The starting design was a 67-residue minibinder directed at an ArsR family transcriptional regulator from Anaerolineae, possibly a single domain of that protein.

Target sequence: MPSQPFPAMWVRAALVAQALAHPMRLALLEAIGDQGAYVMDLVQALARPQPHISRQLAVLREAGLVTTERRGTYIHYRLAEGVPELLAALGGVAEALPPQVGSGPEGPEAGPPRRW

Starting binder: SVDWDALSDDEFRVELFARIFRALENGDDDELDRLTREGAETMARRFGYLEMIVFLAIVAFLRKRAQ

Modelled complex:
Amino acid sequence: MPSQPFPAMWVRAALVAQALAHPMRLALLEAIGDQGAYVMDLVQALARPQPHISRQLAVLREAGLVTTERRGTYIHYRLAEGVPELLAALGGVAEALPPQVGSGPEGPEAGPPRRW
Amino acid sequence: SVDWDALSDDEFRVELFARIFRALENGDDDELDRLTREGAETMARRFGYLEMIVFLAIVAFLRKRAQ
Repeated sequence: MPSQPFPAMWVRAALVAQALAHPMRLALLEAIGDQGAYVMDLVQALARPQPHISRQLAVLREAGLVTTERRGTYIHYRLAEGVPELLAALGGVAEALPPQVGSGPEGPEAGPPRRW
Repeated sequence: SVDWDALSDDEFRVELFARIFRALENGDDDELDRLTREGAETMARRFGYLEMIVFLAIVAFLRKRAQ
């Protein structure tokens, strides 16, 4: 029997989309930034319990959005290759669209963008 | 066009990206634009604004890397 191949790129893209569509996971990616971060830095920055942070980091790691490096007794998280550019794209799209539903006087969600 | 509402949530995401990658591979910008509009509209309706923004960002990222 042939060896099992890696998932098709579109399956991976779907997994990345699910991993990114979560406010706390986006906040984690921003807090990790270009410099990386230890789990306790992220716990302090987001003010959430460590087990919750660790669970969300696991989702990001399994989607390939972060990598880890052991540094002594601590684990250092870094953004995976391409993720800074992906976050920049996310910021650009968010800036071009009306504010989210419930974030002010604008009311319910805006429709899809017209320039696609 | 595809009946996106007939698909389960997981099937929809996988099928949408499969067609986007095919359009990218074929250099079919008209198809890519159509998939993006339909996909964004469906994402917003089924999953909400954040999911739509994330989808659009991924498409923009993929289009840039295909250049």

All structures and changes in binding described here were computed, and none was checked by measurement.

Binder helix 1 laid F17, A18 and F21 against the target's helical stretch from M9 to A17. Binder helix 3 ran along a mostly nonpolar surface that included target A21, L90 and V93. At one end of that helix, Y49 met the target loop from L97 to Q100, and at the other, R65 formed salt bridges with target E81 and E85.

## Step 1: positions 49, 51 and 60

The mutations were Y to R at position 49, E to P at 51 and A to E at 60. Y49 had packed against target L97 and Q100 and hydrogen-bonded to the P98 backbone. E51 had touched target A21, and A60 had no consistent partner. The binder showed a predicted gain in affinity over the starting design and became the parent sequence.

The pose shifted. R49 kept the P98 bond and added one to target Q100, P51 stayed on A21, and E60 grazed target A89 and V93. The added bond may have helped, but no mutation could be credited individually.

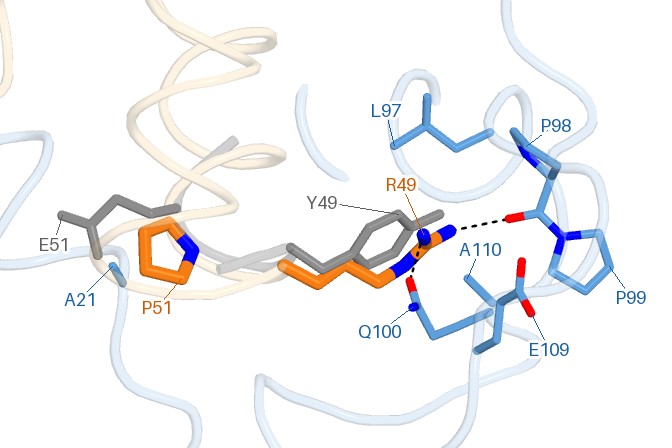
Y to R at 49 and E to P at 51 near target A21 and L97 to Q100, with old side chains gray, new ones orange and target residues blue. These views use one predicted model apiece and draw its polar contacts as dashes; a bond that most other predictions lack is treated as absent in the text.

## Step 2: positions 17, 18 and 50

F became Y at position 17, A became L at 18, and L became V at 50. F17 had covered target W10, A13, A14 and A17, A18 had met W10, and L50 had reached A21, H22, P23 and L26. Together, the mutations were predicted to make binding far worse.

No reliable pose emerged. A buried hydroxyl, crowding at W10 or a shorter reach from position 50 could each have contributed.

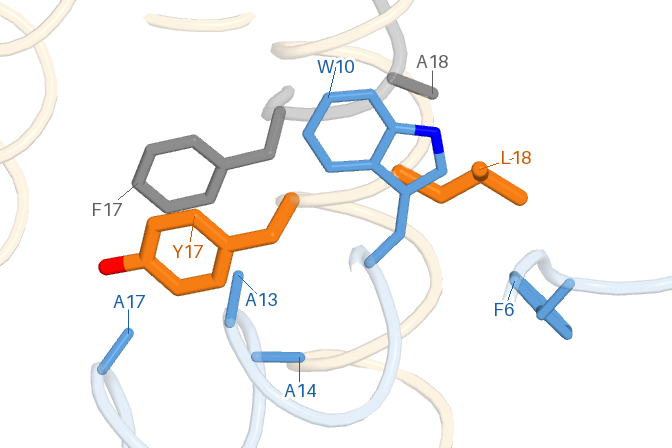
F to Y at 17 and A to L at 18, with target W10, A13, A14 and A17.

## Step 3: position 53

I to A at position 53 trimmed a side chain that had rested on target V93, A94 and L97. Binding was expected to increase, and the variant became the parent sequence.

A53 only brushed target L90, V93, L97 and W116, while binder M52 gained packing against L97. The smaller residue may have let the helix settle more comfortably.

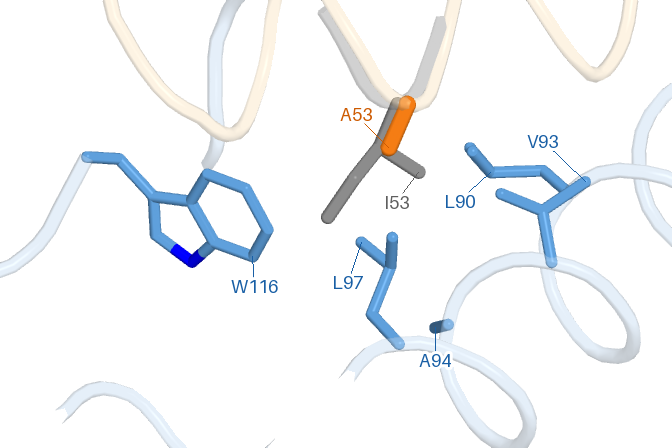
I to A at 53, with target L90, V93, A94 and L97.

## Step 4: position 49

R to L at position 49 replaced the residue that lay against target L97, Q100 and W116 and bonded to the P98 backbone. Predicted affinity was severely compromised.

The binder could not be placed with confidence. Leucine's side chain cannot donate a hydrogen bond, which probably cost it the hold on this loop.

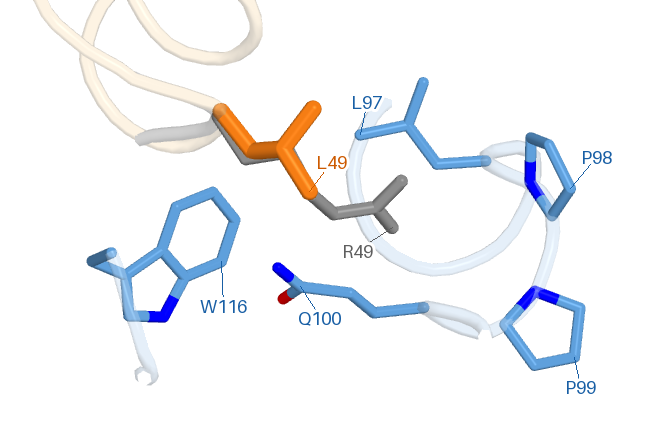
R to L at 49, overlaid on the parent's pose near target L97 to Q100.

## Step 5: positions 49, 50 and 54

This step combined R to Q at position 49, L to M at 50 and V to A at 54. R49 had held the target loop, L50 had covered the patch around target P23, and V54 had nestled among target A17, L20, A21 and L90. The variant came out far behind the parent sequence in the predictions.

Its placement was uncertain. Alanine may have left a cavity, but the three effects could not be separated.

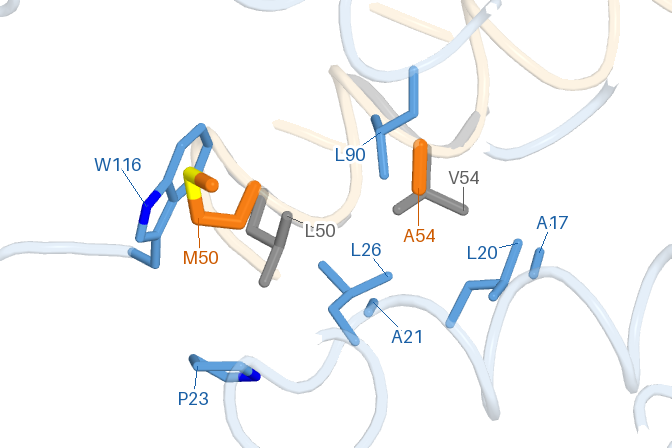
L to M at 50 and V to A at 54, overlaid on the parent's pose near target L20, A21, P23 and L90.

## Step 6: position 13

R to Y at position 13 changed a residue that had only skimmed target A14 and Q18. It produced tighter predicted binding and was carried into the parent sequence.

Y13 packed against target A14, A17 and Q18. Its ring plausibly covered the small alanines better than a flexible, charged arginine had.

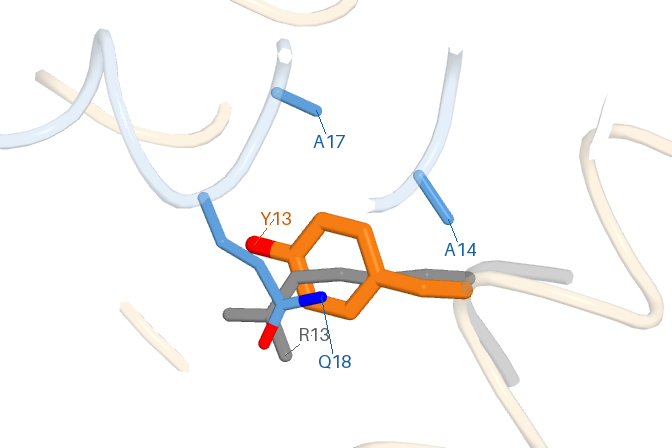
R to Y at 13, with target A14, A17 and Q18.

## Step 7: position 21

F to Y at position 21 added a hydroxyl to the ring lying on target M9, W10 and A13. The binder showed predicted parity with the parent sequence, which was retained.

Y21 kept M9 and W10 but no longer reached A13. Preserving the ring apparently sufficed.

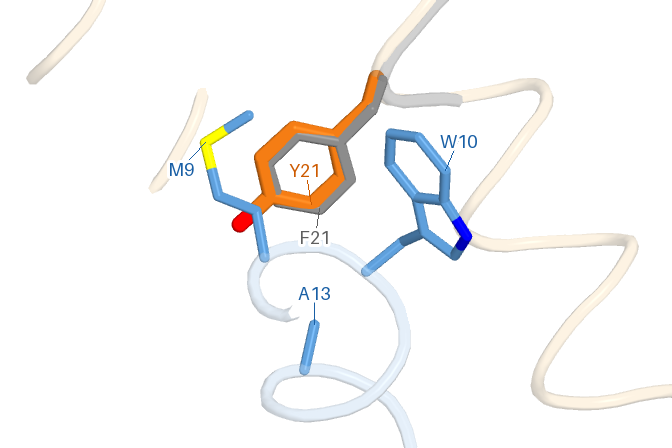
F to Y at 21, with target M9, W10 and A13.

## Step 8: position 57

A to F at position 57 enlarged a residue seated against target A89 and L90. The mutation was computed to make the binder bind much worse.

No dependable pose was found. The helices probably approached too closely here to admit a ring.

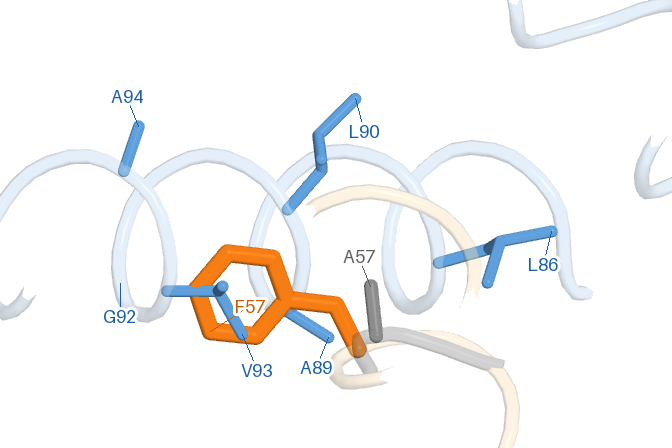
A to F at 57, overlaid on the parent's pose near target A89, L90 and V93.

## Step 9: position 65

R to L at position 65 replaced the salt-bridge partner of target E81 and E85. Binding was expected to decrease relative to the parent sequence.

L65 made no lasting contact, consistent with an acidic patch that offered little to an uncharged side chain.

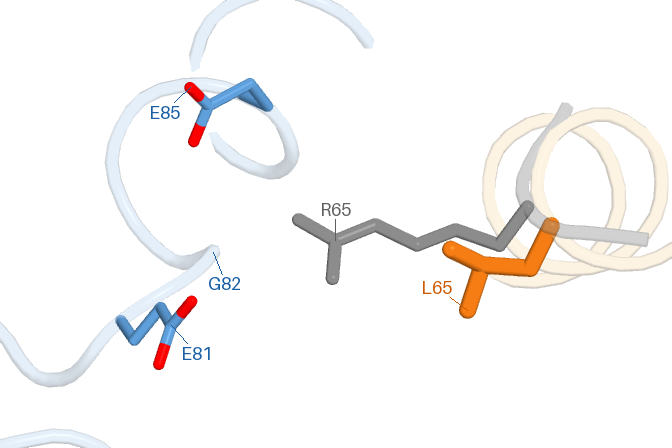
R to L at 65, with target E81 and E85.

## Step 10: position 21

F to Q at position 21 put an amide in place of the ring on target M9, W10 and A13. Modelled affinity was heavily compromised.

The pose became unreliable. Since tyrosine had been tolerated, the likely problem was the loss of a broad aromatic face.

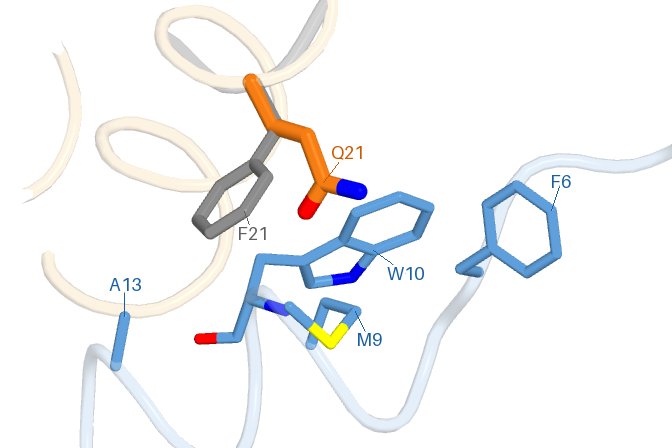
F to Q at 21, overlaid on the parent's pose near target M9, W10 and A13.

## Step 11: position 54

V to N at position 54 altered the residue enclosed by target A17, L20, A21 and L90. The variant was predicted to fall far behind the parent sequence.

No convincing complex formed in the model. Asparagine is close to valine in size, so burying its polar amide was the probable penalty.

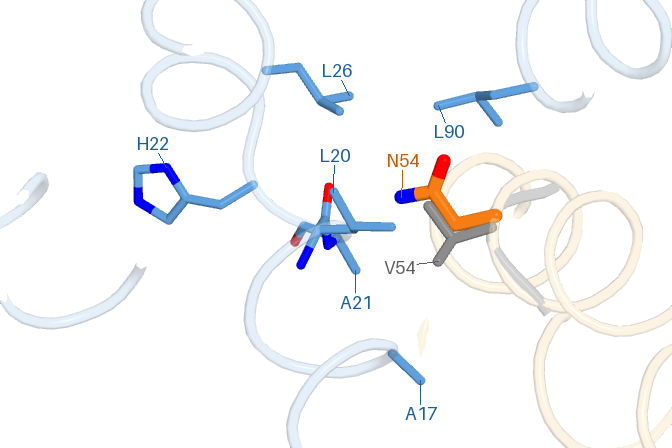
V to N at 54, overlaid on the parent's pose near target A17, L20, A21 and L90.

## Step 12: positions 14, 17 and 49

V became A at position 14, F became Y at 17, and R became I at 49. V14 had lightly touched target W10 and A14, F17 had packed on the same target helix, and R49 had bonded to target P98. The combination produced much looser predicted binding.

Its pose was unresolved. Isoleucine shared leucine's inability to hydrogen-bond at 49, though the other mutations may also have mattered.

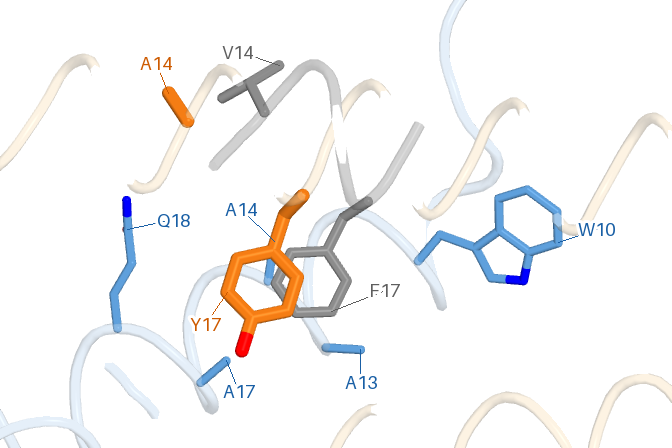
F to Y at 17 and V to A at 14, with target W10, A13, A14 and A17.

## Step 13: positions 13, 14 and 65

The mutations were Y to S at position 13, V to M at 14 and R to K at 65. Y13 had covered target A14, A17 and Q18, V14 had grazed W10 and A14, and R65 had paired with E81 and E85. The binder showed a large predicted loss in affinity.

The pose moved, M14 met target F6, and neither S13 nor K65 held a steady contact. Losing the ring's packing and the salt bridges may both have hurt.

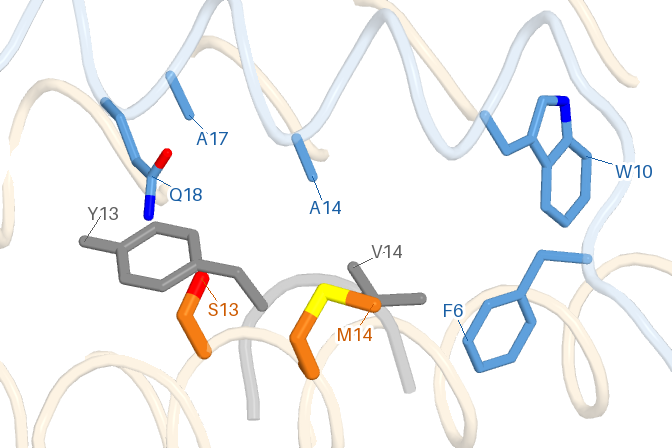
Y to S at 13 and V to M at 14, with target F6, W10, A14 and Q18.

## Step 14: position 61

F to V at position 61 shrank the side chain on target G82, E85 and L86. The variant was predicted to bind about as well as the parent sequence and was not adopted.

V61 retained E85 and L86, and binder I58 picked up L86, perhaps compensating for the missing ring.

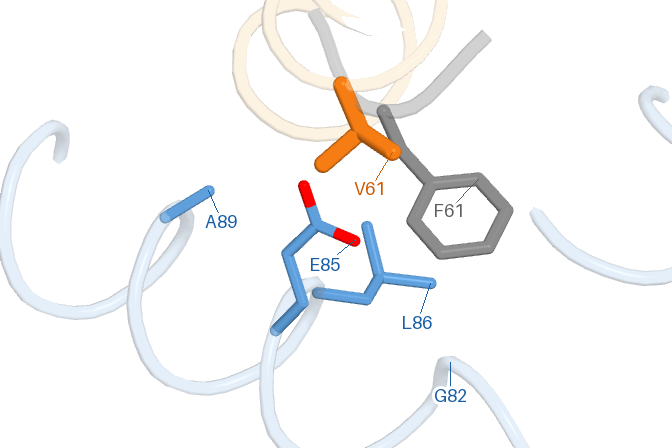
F to V at 61, with target G82, E85 and L86.

## Step 15: position 13

Y to F at position 13 removed the hydroxyl from the ring on target A14, A17 and Q18. Binding was expected to decrease sharply.

The pose shifted, F13 lost steady contact, and binder R65 lost its bridge to target E85. Y13 had shown no hydrogen bond to the target, so the contacts did not explain why the hydroxyl mattered.

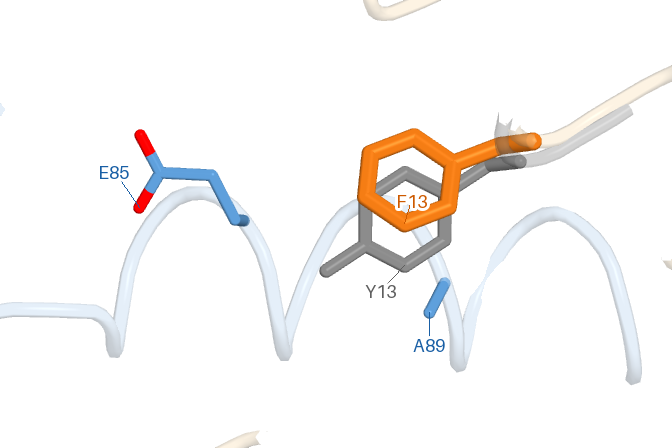
Y to F at 13, with the parent binder overlaid on the new pose and target E85 and A89 drawn.

## Step 16: position 64

K to E at position 64 reversed a charge in slight contact with target E85. Predicted affinity was essentially unaltered, and the parent sequence stayed.

E64 had no regular partner, and binder R65 lost its bridge to E85, suggesting that this particular bridge was dispensable.

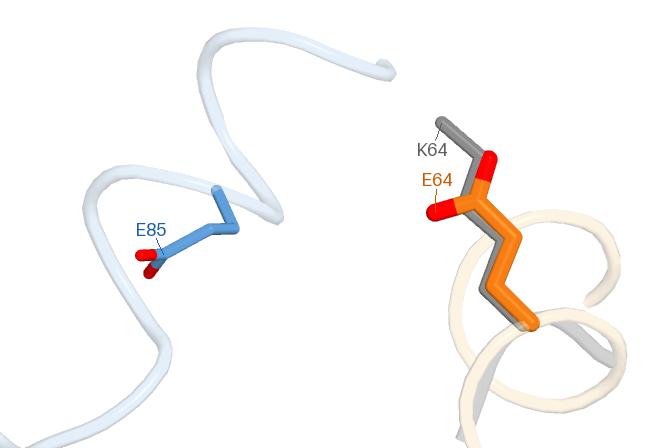
K to E at 64, with target E85.

## Step 17: positions 53, 54 and 60

A became L at position 53, V became E at 54, and E became L at 60. A53 had brushed target L90, V93 and L97, V54 had filled the pocket by L20 and L90, and E60 had grazed A89 and V93. In the computation, the variant finished far behind the parent sequence.

No trustworthy pose remained. A buried charge at 54 was a likely cause, in line with the asparagine result, although added bulk at 53 could have contributed.

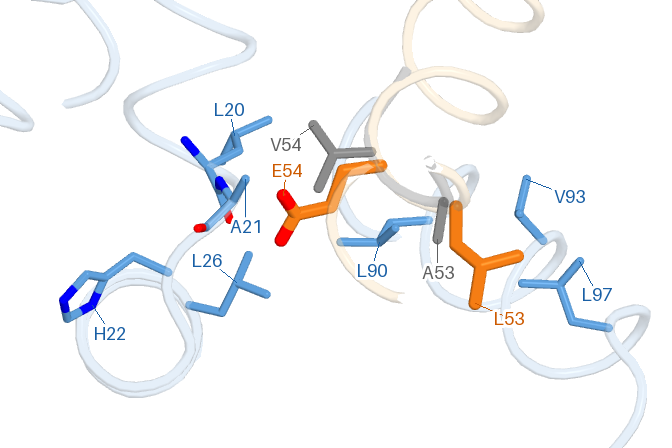
V to E at 54 and A to L at 53, overlaid on the parent's pose near target L20, A21, L90 and V93.

## The resulting design

The best design came from step 6 and carried the mutations of steps 1, 3 and 6: R49, P51, E60, A53 and Y13. It was predicted to bind far better than the starting design, with a confidently modelled interface.

Final binder: SVDWDALSDDEFYVELFARIFRALENGDDDELDRLTREGAETMARRFGRLPMAVFLAIVEFLRKRAQ

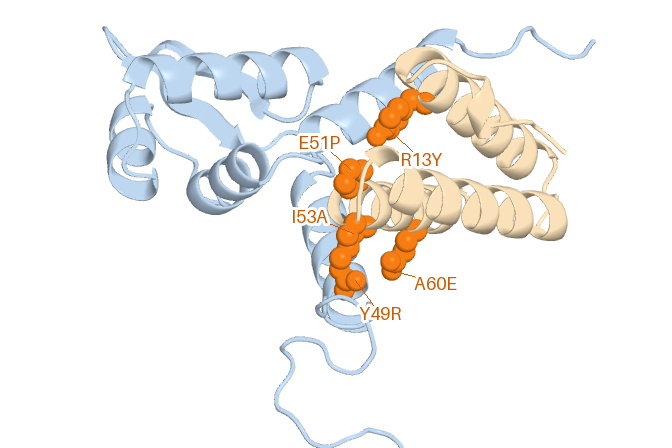
The final complex, with the target pale blue, the binder pale orange and side chains that differ from the start as orange spheres.

On binder helix 1, the predictions favored aromatic cover for the target stretch from M9 to Q18: tyrosine specifically at 13, and phenylalanine or tyrosine at 21. F17 and A18 also carried this face, and like L50 on helix 3, they were changed only in combinations, all of which fared badly.

On helix 3, the predictions favored a close nonpolar fit, with valine at 54 and alanine at 53 and 57, while 61 accepted either phenylalanine or valine. Arginine suited both ends, hydrogen-bonding to the target P98 backbone from 49 and pairing with target E81 and E85 from 65. The changes to avoid were polar residues at 54, bulk at 57, loss of the ring at 21, loss of the hydroxyl at 13, and aliphatic replacements for either arginine.